Interviewer: The target is a bacterial methyltransferase domain-containing protein: MFFKCSICDEKLKRGYKTLACENNHTFDIAKEGYSNLILGHKKSKYDKKLFIARRELNDSSNLYSILISKIIEIIKKYEIKTKNNVIDVGTGEGYILNEISKTFLGENEFLGIDIAKEGVKKAAKSYKNINWLVADLADIPVMNGNVDFLINVLSPSNYDEFKRVLDKEGKLIKIIPNSDYLKEIRNIVFSNHKNKDYDNSDVIDLFEANFNKIEMIDISYKVKLNKEELNKLLDMTPLTWNLSNVEKEGIIKKNLSEITMSFKVLVGGFKTS

The starting minibinder is: DWRERFKNYDFSYLIFLLLAMLNARGGGDDDESIRDFVDFLQDVKFNPGDPDLRRYLVELVRRRLR

The predicted pose of the binder on its target:
């Protein structure tokens, strides 16, 4: 997989502790092992707190285990090469991509990208056998046609950039929430509401305008969380992180036994005609 | 036109979060409340300070509230 310079669009080459293009644009490789390809960014403390809670919950629970297994199954179903280039766009703190990578030991290459520096830094610190870049979705740091599988989990998509980086036989694996995602928490928080119906129809229409929809798969499962894990979930999901400590304690006291994980998986390829 | 920048972007997860957060906080559907939630999510998930993206997300949320 050839990385692209965010300044001039030429190939990046790995040098001593730097990535550099032929036009002498250089990007430091941090001690943690990531590079930041974005110019003029700001940090947010919310990013750090969210990613800490997310990692702790992932390490202690099986919250994403069924979703990860489905993604692995899809990659195995559609792989046609012995060496596949896999990118996770919106990788966060990198847990999901790292779990996927464990199944595909050997010559496959993995890249995680996110705009959130604190997530990418945490990923690079934890997971040394994967490439980690801080990058903007508007300018994915990969040369044209270099990606065999593009994974996008609960994160914004740029279909023009996805088409640019995907190989002609490459696959997009996009995950979006279903309407009942985290319904137990949402039912407590949304006692009165005007906008009850989240609907995926517009998302599916835009996906089909850009890609051939090869598969559309619904996944629904429940995960048992203890109180400590539920507290981490409330800290890591944007749905609840603005709640006061009193409000979060009120949710925890409800003794929720299970949390609903509910996703739609869209597998896309290039339109052939 | 700034809308053309985003025509092939999918923000469905962020719209899911914005609608949920508007309902969760008991916030109104007025322009100030929508802008506050968009600014909050921009600080977390987006290039902060992109005014075209901010306008676009506010417009998408308002379409869902109608």
């Amino acid at each position: 997989m050839f990385f692209k310079c965010s300044i001039c669009d030429e190939k990046l080459k790995r040098g001593y502790k730097t990535l550099a293009c032929e036009n002498n644009h250089t990007f430091d490789i941090a001690k943690e092992g990531y590079s930041n390809l974005i110019l003029g960014h700001k940090k947010s403390k919310y990013d750090k707190k969210l990613f800490i809670a997310r990692r702790e919950l992932n390490d202690s629970s099986n919250l994403y285990s069924i979703l990860i297994s489905k993604i692995i199954e899809i990659i195995k179903k559609y792989e046609i090469k012995t060496k596949n280039n896999v990118i996770d766009v919106g990788t966060g703190e990198g847990y999901i991509l790292n779990e996927i990578s464990k199944t595909f030991l050997g010559e496959n290459e993995f890249l995680g990208i996110d705009i959130a520096k604190e997530g990418v830094k945490k990923a690079a610190k934890s997971y040394k056998n994967i490439n980690w870049l801080v990058a903007d979705l508007a300018d994915i740091p990969v040369m044209n046609g270099n990606v065999d599988f593009l994974i996008n989990v609960l994160s914004p998509s740029n279909y023009d950039e996805f088409k640019r980086v995907l190989d002609k036989e490459g696959k997009l694996i996009k995950i979006i929430p279903n309407s009942d995602y985290l319904k137990e928490i949402r039912n407590i928080v949304f006692s009165n509401h005007k906008n009850k119906d989240y609907d995926n129809s517009d998302v599916i229409d835009l996906f089909e305008a850009n890609f051939n929809k090869i598969e559309m798969i619904d996944i629904s499962y429940k995960v048992k969380l203890n109180k400590e894990e539920l507290n981490k979930l409330l800290d890591m999901t944007p749905l609840t992180w603005n709640l006061s400590n009193v409000e979060k304690e009120g949710i925890i006291k409800k003794n929720l036994s299970e949390i609903t994980m509910s996703f739609k998986v869209l597998v896309g390829g290039f339109k052939t005609s | 036109d700034w809308r053309e920048r985003f025509k092939n972007y999918d923000f469905s997860y962020l719209i899911f979060l914005l609608l949920a957060m508007l309902n969760a906080r008991g916030g109104g559907d007025d322009d100030e409340s929508i802008r506050d939630f968009v600014d909050f999510l921009q600080d977390v998930k987006f290039n902060p300070g992109d005014p075209d993206l901010r306008r676009y997300l506010v417009e998408l949320v308002r379409r869902r509230l109608r």

All structures and effects of sequence changes discussed here come from computational prediction, not measurement.

The first round changes the binder with N8D, M21A and L41F. What happens?

Designer: Predicted affinity falls sharply. Binder Asn8 hydrogen-bonds to target Asp160 and Asn210. Aspartate keeps the backbone bond to target Tyr159 but loses those two, and puts a negative charge beside Asp160. Repulsion is a plausible cause, though binder Ala21 also loses faint contacts, while Phe41 still meets target Pro238. The starting design remains the parent, meaning the best so far.

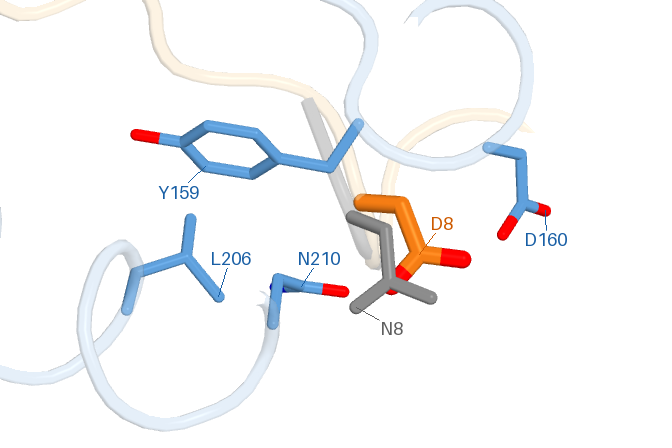
N8D near target Tyr159, Asp160 and Asn210, with the old side chain gray, the new one orange and target residues blue. The close-ups each come from a single predicted structure, whose polar contacts are dashed; a bond that most other predictions lack is treated as absent in the text.

Interviewer: What about F40E?

Designer: It is predicted to be helpful, and becomes the parent. The phenylalanine lies against target Trp241, whereas glutamate hydrogen-bonds to neighboring Asn242. Binder Met21 also settles against target Pro238, although binder Asp43 loses its bond to target Ser44. This spot may suit a flexible side chain better than a bulky ring.

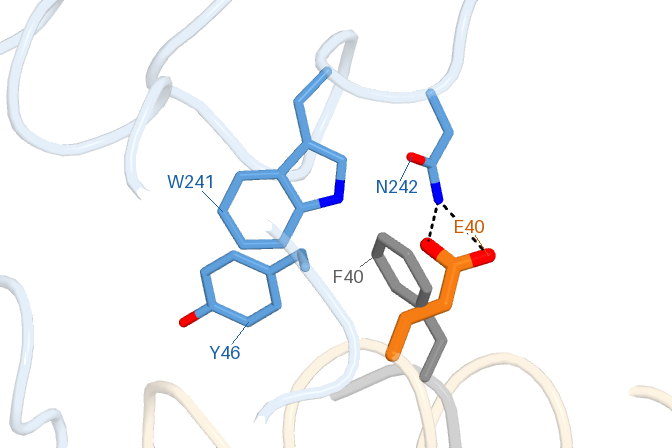
F40E beside target Trp241 and Asn242.

Interviewer: And Y9E with E40K?

Designer: That is a large predicted loss. Binder Tyr9 rests on target Leu137 and Asn158; glutamate keeps a hydrogen bond to Asn158 but gives up the nonpolar leucine contact. Binder Lys40 still bonds to target Asn242. The missing ring may be responsible, but the charge reversal could contribute.

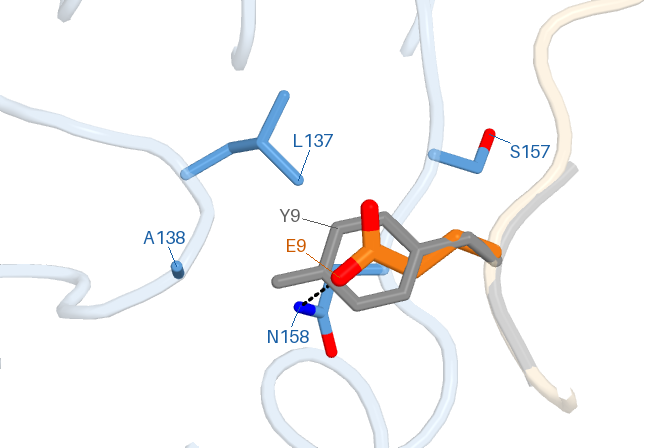
Y9E beside target Leu137 and Asn158.

Interviewer: How does Y13P fare?

Designer: It is predicted to be harmless, and the parent stays. Proline keeps the tyrosine's contact with target Leu154 and trades target Pro177 for Ser155. It sits near the start of the binder's second helix, where proline is generally easier to accommodate.

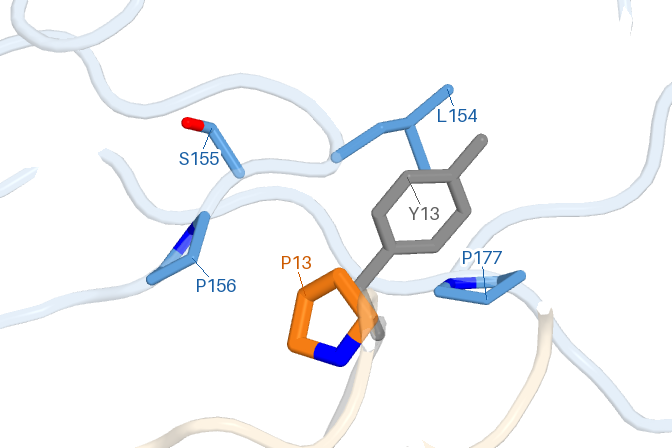
Y13P among target Leu154, Ser155 and Pro177.

Interviewer: What does R63K do?

Designer: Predicted affinity hardly moves, so arginine stays. Neither side chain makes a lasting target contact from this position in the fourth helix, and both are positively charged.

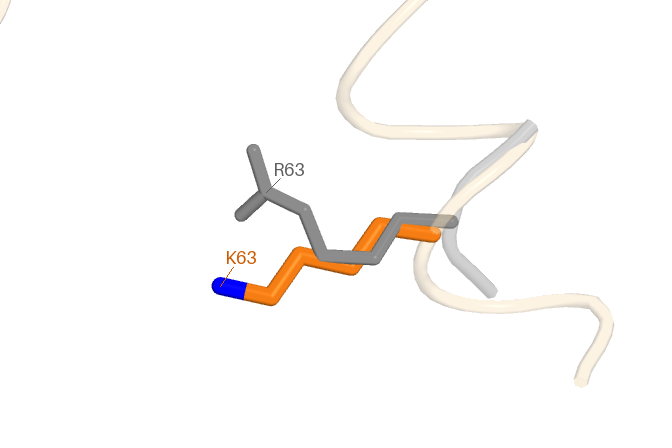
R63K, with no target residue close enough to draw.

Interviewer: And N47G?

Designer: This is also predicted to be neutral, and is not kept. The binder's loop asparagine hydrogen-bonds to target Asp136, while glycine only grazes target Ile115. That bond appears dispensable, perhaps because water can satisfy the same groups.

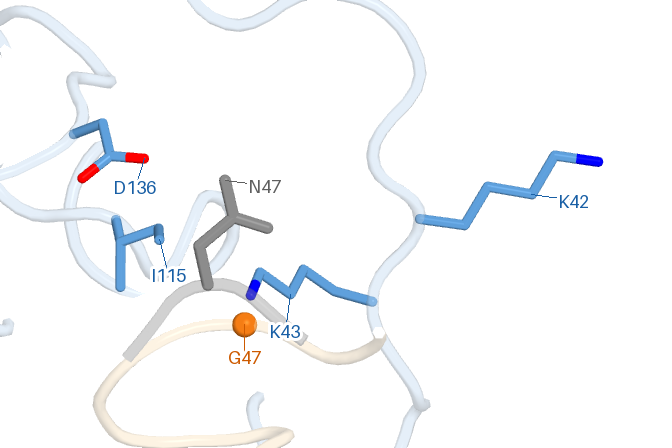
N47G near target Ile115 and Asp136.

Interviewer: What comes of Y9E, D39W and Q42N together?

Designer: The result is expected to be a much weaker binder. Binder positions 39 and 42 have no stable target contact before or after, while Glu9 again loses target Leu137. Two large losses now share Y9E, which suggests the ring matters, though neither isolates it.

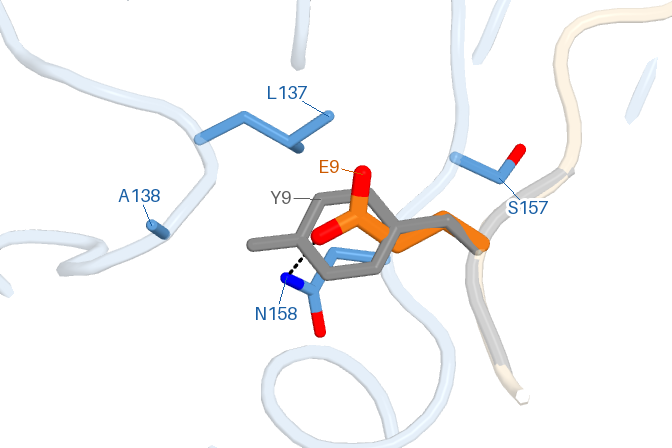
Y9E with target Leu137, Ala138, Ser157 and Asn158.

Interviewer: How about V44Y?

Designer: Predicted affinity is about level, so valine stays. Tyrosine preserves the third helix's contacts with target Leu50 and Trp241, adds Pro238 and hydrogen-bonds to target Arg54. The extra contacts do not explain the flat outcome.

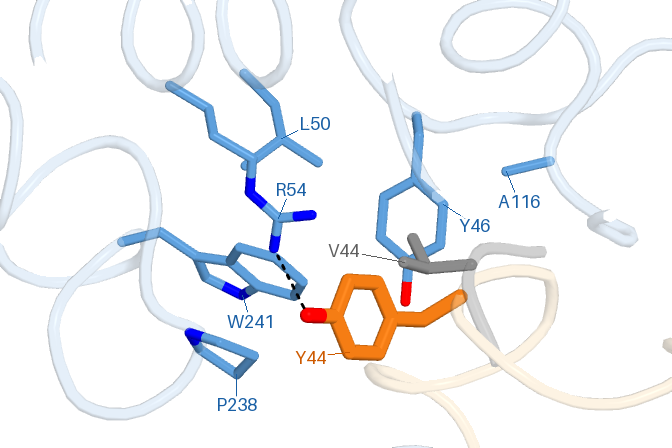
V44Y among target Leu50, Arg54, Pro238 and Trp241.

Interviewer: What happens with D10E?

Designer: Predicted affinity drops steeply. Binder Asp10 pairs its backbone with target Ser157, lies against target Tyr159 and forms a salt bridge with target Lys174. With glutamate, the binder cannot be placed reliably. Since the charge is unchanged, the loop probably depends on aspartate's shorter reach.

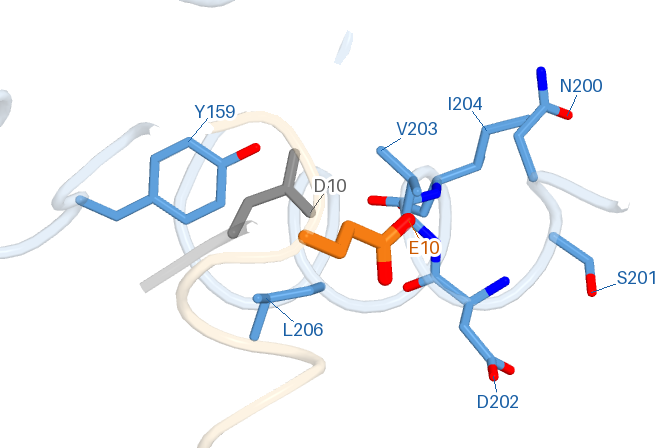
D10E laid onto the parent's pose, near target Tyr159, Val203 and Leu206.

Interviewer: And D10W with L14M?

Designer: The pair is predicted to be very harmful. Tryptophan cannot make the salt bridge to target Lys174, and methionine replaces a leucine that rests on target Pro156. The pose is too uncertain to read new contacts, but the previous round suggests losing binder Asp10 could be enough.

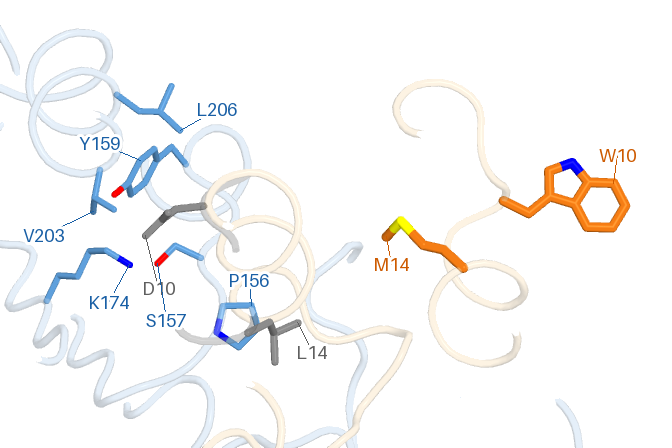
D10W and L14M laid onto the parent's pose, near target Pro156, Ser157 and Lys174.

Interviewer: What about A24H, R25L and V44A?

Designer: Predicted affinity falls. Binder His24 gains a hydrogen bond to the backbone of target Val189, but Leu25 loses the arginine's contacts with target Asn242 and Leu243. The smaller binder Ala44 keeps target Trp241 and no longer reaches Leu50. Binder Met21 and Leu41 also leave target Pro238, so thinner packing may outweigh the new bond.

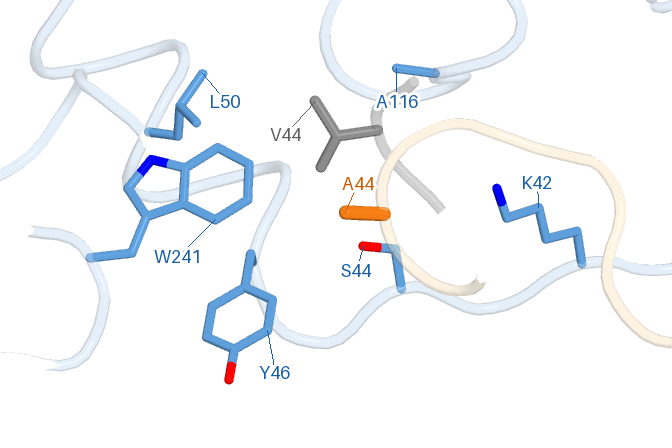
V44A near target Leu50 and Trp241.

Interviewer: How do Y13L, A20F and F46R turn out?

Designer: They bring a large predicted loss. Binder Phe20 reaches target Arg186, Val189, Phe190 and Leu239, and binder Arg46 makes a backbone hydrogen bond with target Tyr46. However, binder Leu13 loses target Pro177, and binder Leu41 loses target Pro238 and Trp241. A ring replacing alanine may displace nearby packing, though the three effects cannot be separated.

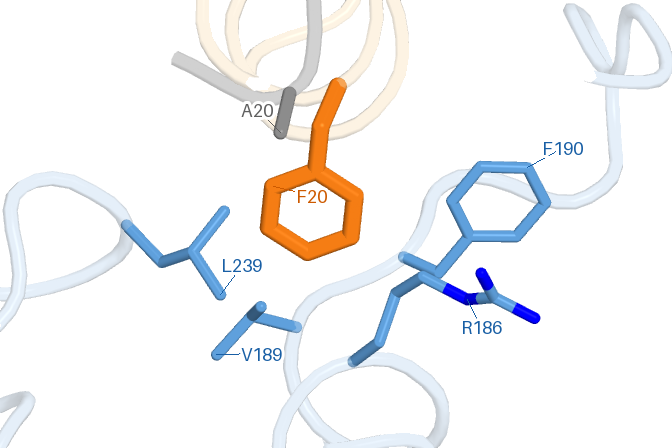
A20F among target Arg186, Val189, Phe190 and Leu239.

Interviewer: And N8E, R25T and F46D?

Designer: This variant is expected to bind far more weakly. No dependable pose emerges, so only the old contacts offer clues: binder Asn8 bonds to target Asp160 and Asn210, binder Arg25 meets target Asn242 and Leu243, and binder Phe46 brushes target Ile115. An acid near Asp160 is again a suspect.

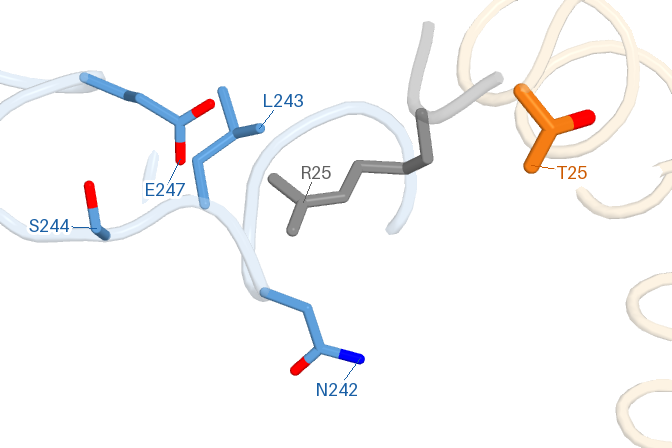
R25T laid onto the parent's pose, near target Asn242 and Leu243.

Interviewer: What do N23H, A24V and E40L do?

Designer: Together they are predicted to be harmless, and the parent stands. Binder His23 keeps target Phe190 and adds His193, while binder Val24 shifts from target Val189 to Leu243. Binder Leu40 loses the hydrogen bond to target Asn242. Either that bond matters little or the other changes compensate.

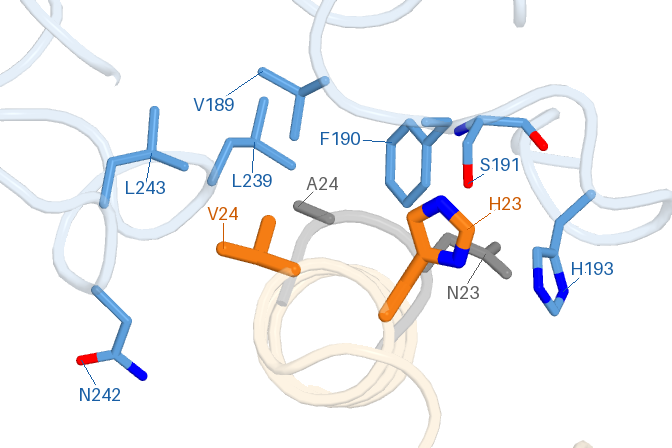
N23H and A24V near target Val189, Phe190, His193 and Leu243.

Interviewer: How about L17D with V44F?

Designer: That is predicted to be harmful. Binder Asp17 still touches target Pro238, but placing a charge against that nonpolar ring is probably costly. Binder Phe44 keeps target Leu50 and loses Trp241, so either change could contribute.

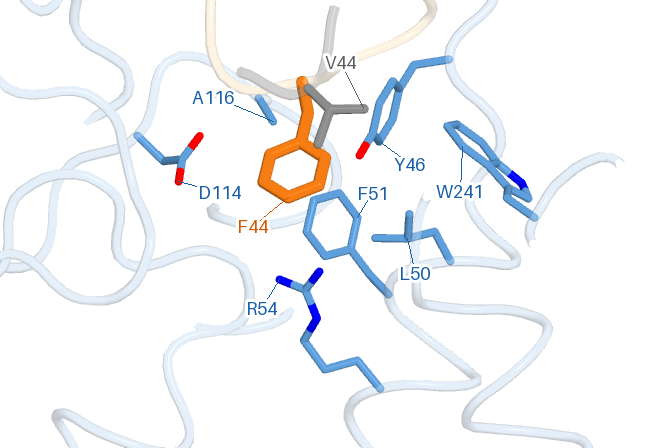
V44F near target Leu50, Phe51 and Trp241.

Interviewer: And N23Y with K45Y?

Designer: Predicted affinity rises, and both enter the parent. Binder Tyr23 lies against target Phe190, as the asparagine does. Binder Tyr45, like the lysine, only skims target Ile115, Leu154 and Pro156, now with Pro238 too. Rings may suit these nonpolar surroundings, but the contacts change too little to explain the gain.

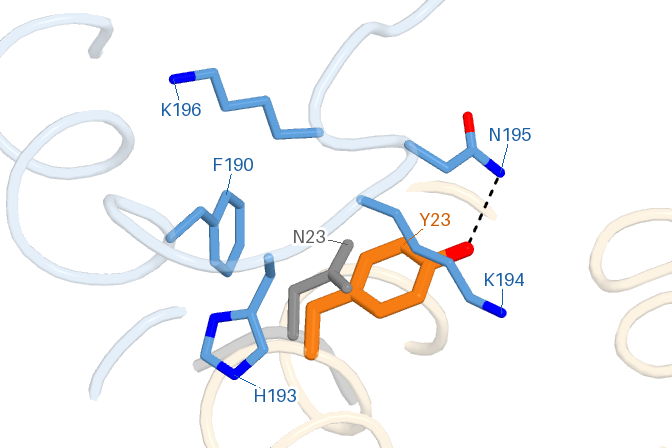
N23Y near target Phe190, Lys194 and Asn195.

Interviewer: What happens with E40Q, V44Y and F46L?

Designer: This is expected to be a stronger binder, and becomes the parent. Binder Glu40 has by now only a glancing contact with target Trp241, and glutamine restores the bond to target Asn242. Binder Tyr44 nestles among the target's aromatic Tyr46, Phe51 and Trp241, and hydrogen-bonds to its Arg54. Binder Leu46 meets target Pro156. Since V44Y alone is neutral in an earlier parent, the gain may come from its companions or from the combination.

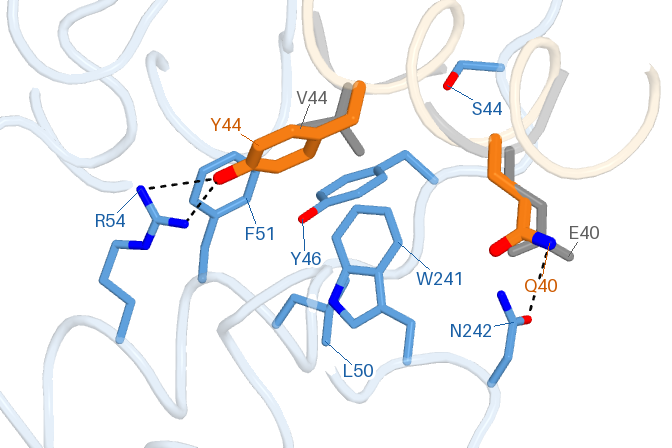
V44Y and E40Q among target Tyr46, Phe51, Arg54, Trp241 and Asn242.

Interviewer: And F37L, L41Y and D43H?

Designer: They give a predicted loss and are dropped. Binder Tyr41 keeps the leucine's packing and adds a bond to the backbone of target Pro238. But binder Leu37 loses target Asn242, and binder His43 gives up hydrogen bonds to target Ser44 and the backbone of target Lys45. Binder Leu14 also leaves target Pro156. Those losses plausibly outweigh the added bond.

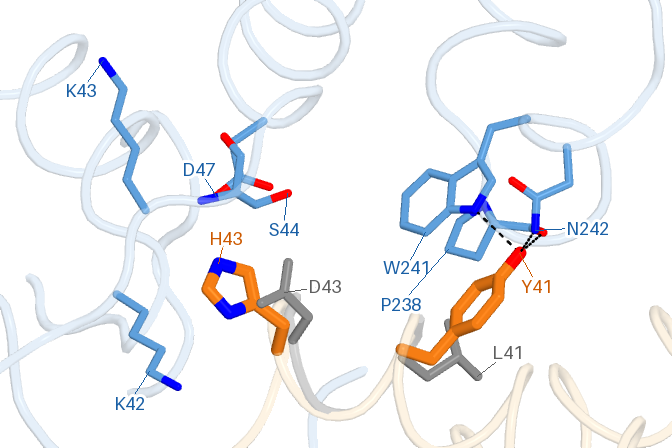
D43H and L41Y near target Ser44, Pro238 and Trp241.

Interviewer: Which design is best overall?

Designer: The one carrying N23Y, F40Q, V44Y, K45Y and F46L, with a confidently modelled interface and predicted affinity far above the start: DWRERFKNYDFSYLIFLLLAMLYARGGGDDDESIRDFVDQLQDYYLNPGDPDLRRYLVELVRRRLR

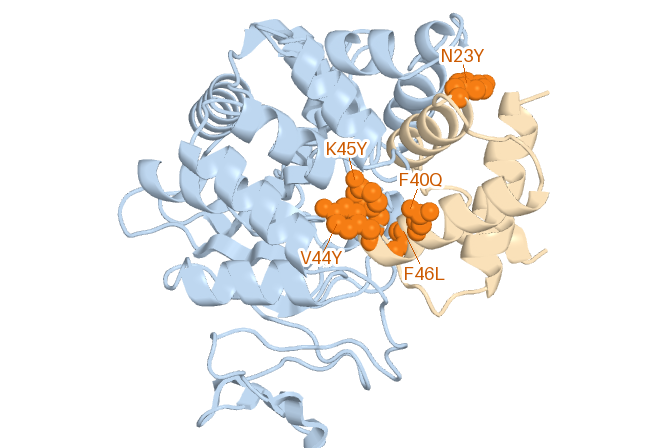
The final complex, with the target pale blue, the binder pale orange and side chains that differ from the start as orange spheres.

Interviewer: So what does this target want from a binder?

Designer: The predictions favor a binder loop of Asn8, Tyr9 and Asp10, running along target Ser157 to Asp160. The clearest evidence is for the short acid facing target Lys174. Combined changes also support a neutral amide beside target Asp160 and a ring on target Leu137.

They favor nonpolar binder residues at 14, 17 and 41, covering target Pro156, Pro238 and Trp241. Binder Phe16 makes broad contact too, but is never varied. As groups, the binder's tyrosines at 23 and 45 help, as do Gln40, Tyr44 and Leu46, while positions 13, 47 and 63 tolerate the single changes tried.

The predictions argue against replacing binder Asp10 and, less directly, against acids at 8, 9 or 17, bulk at 20, and losing the bonds of Asp43. An added contact alone is no assurance of a predicted gain, especially when existing packing is lost.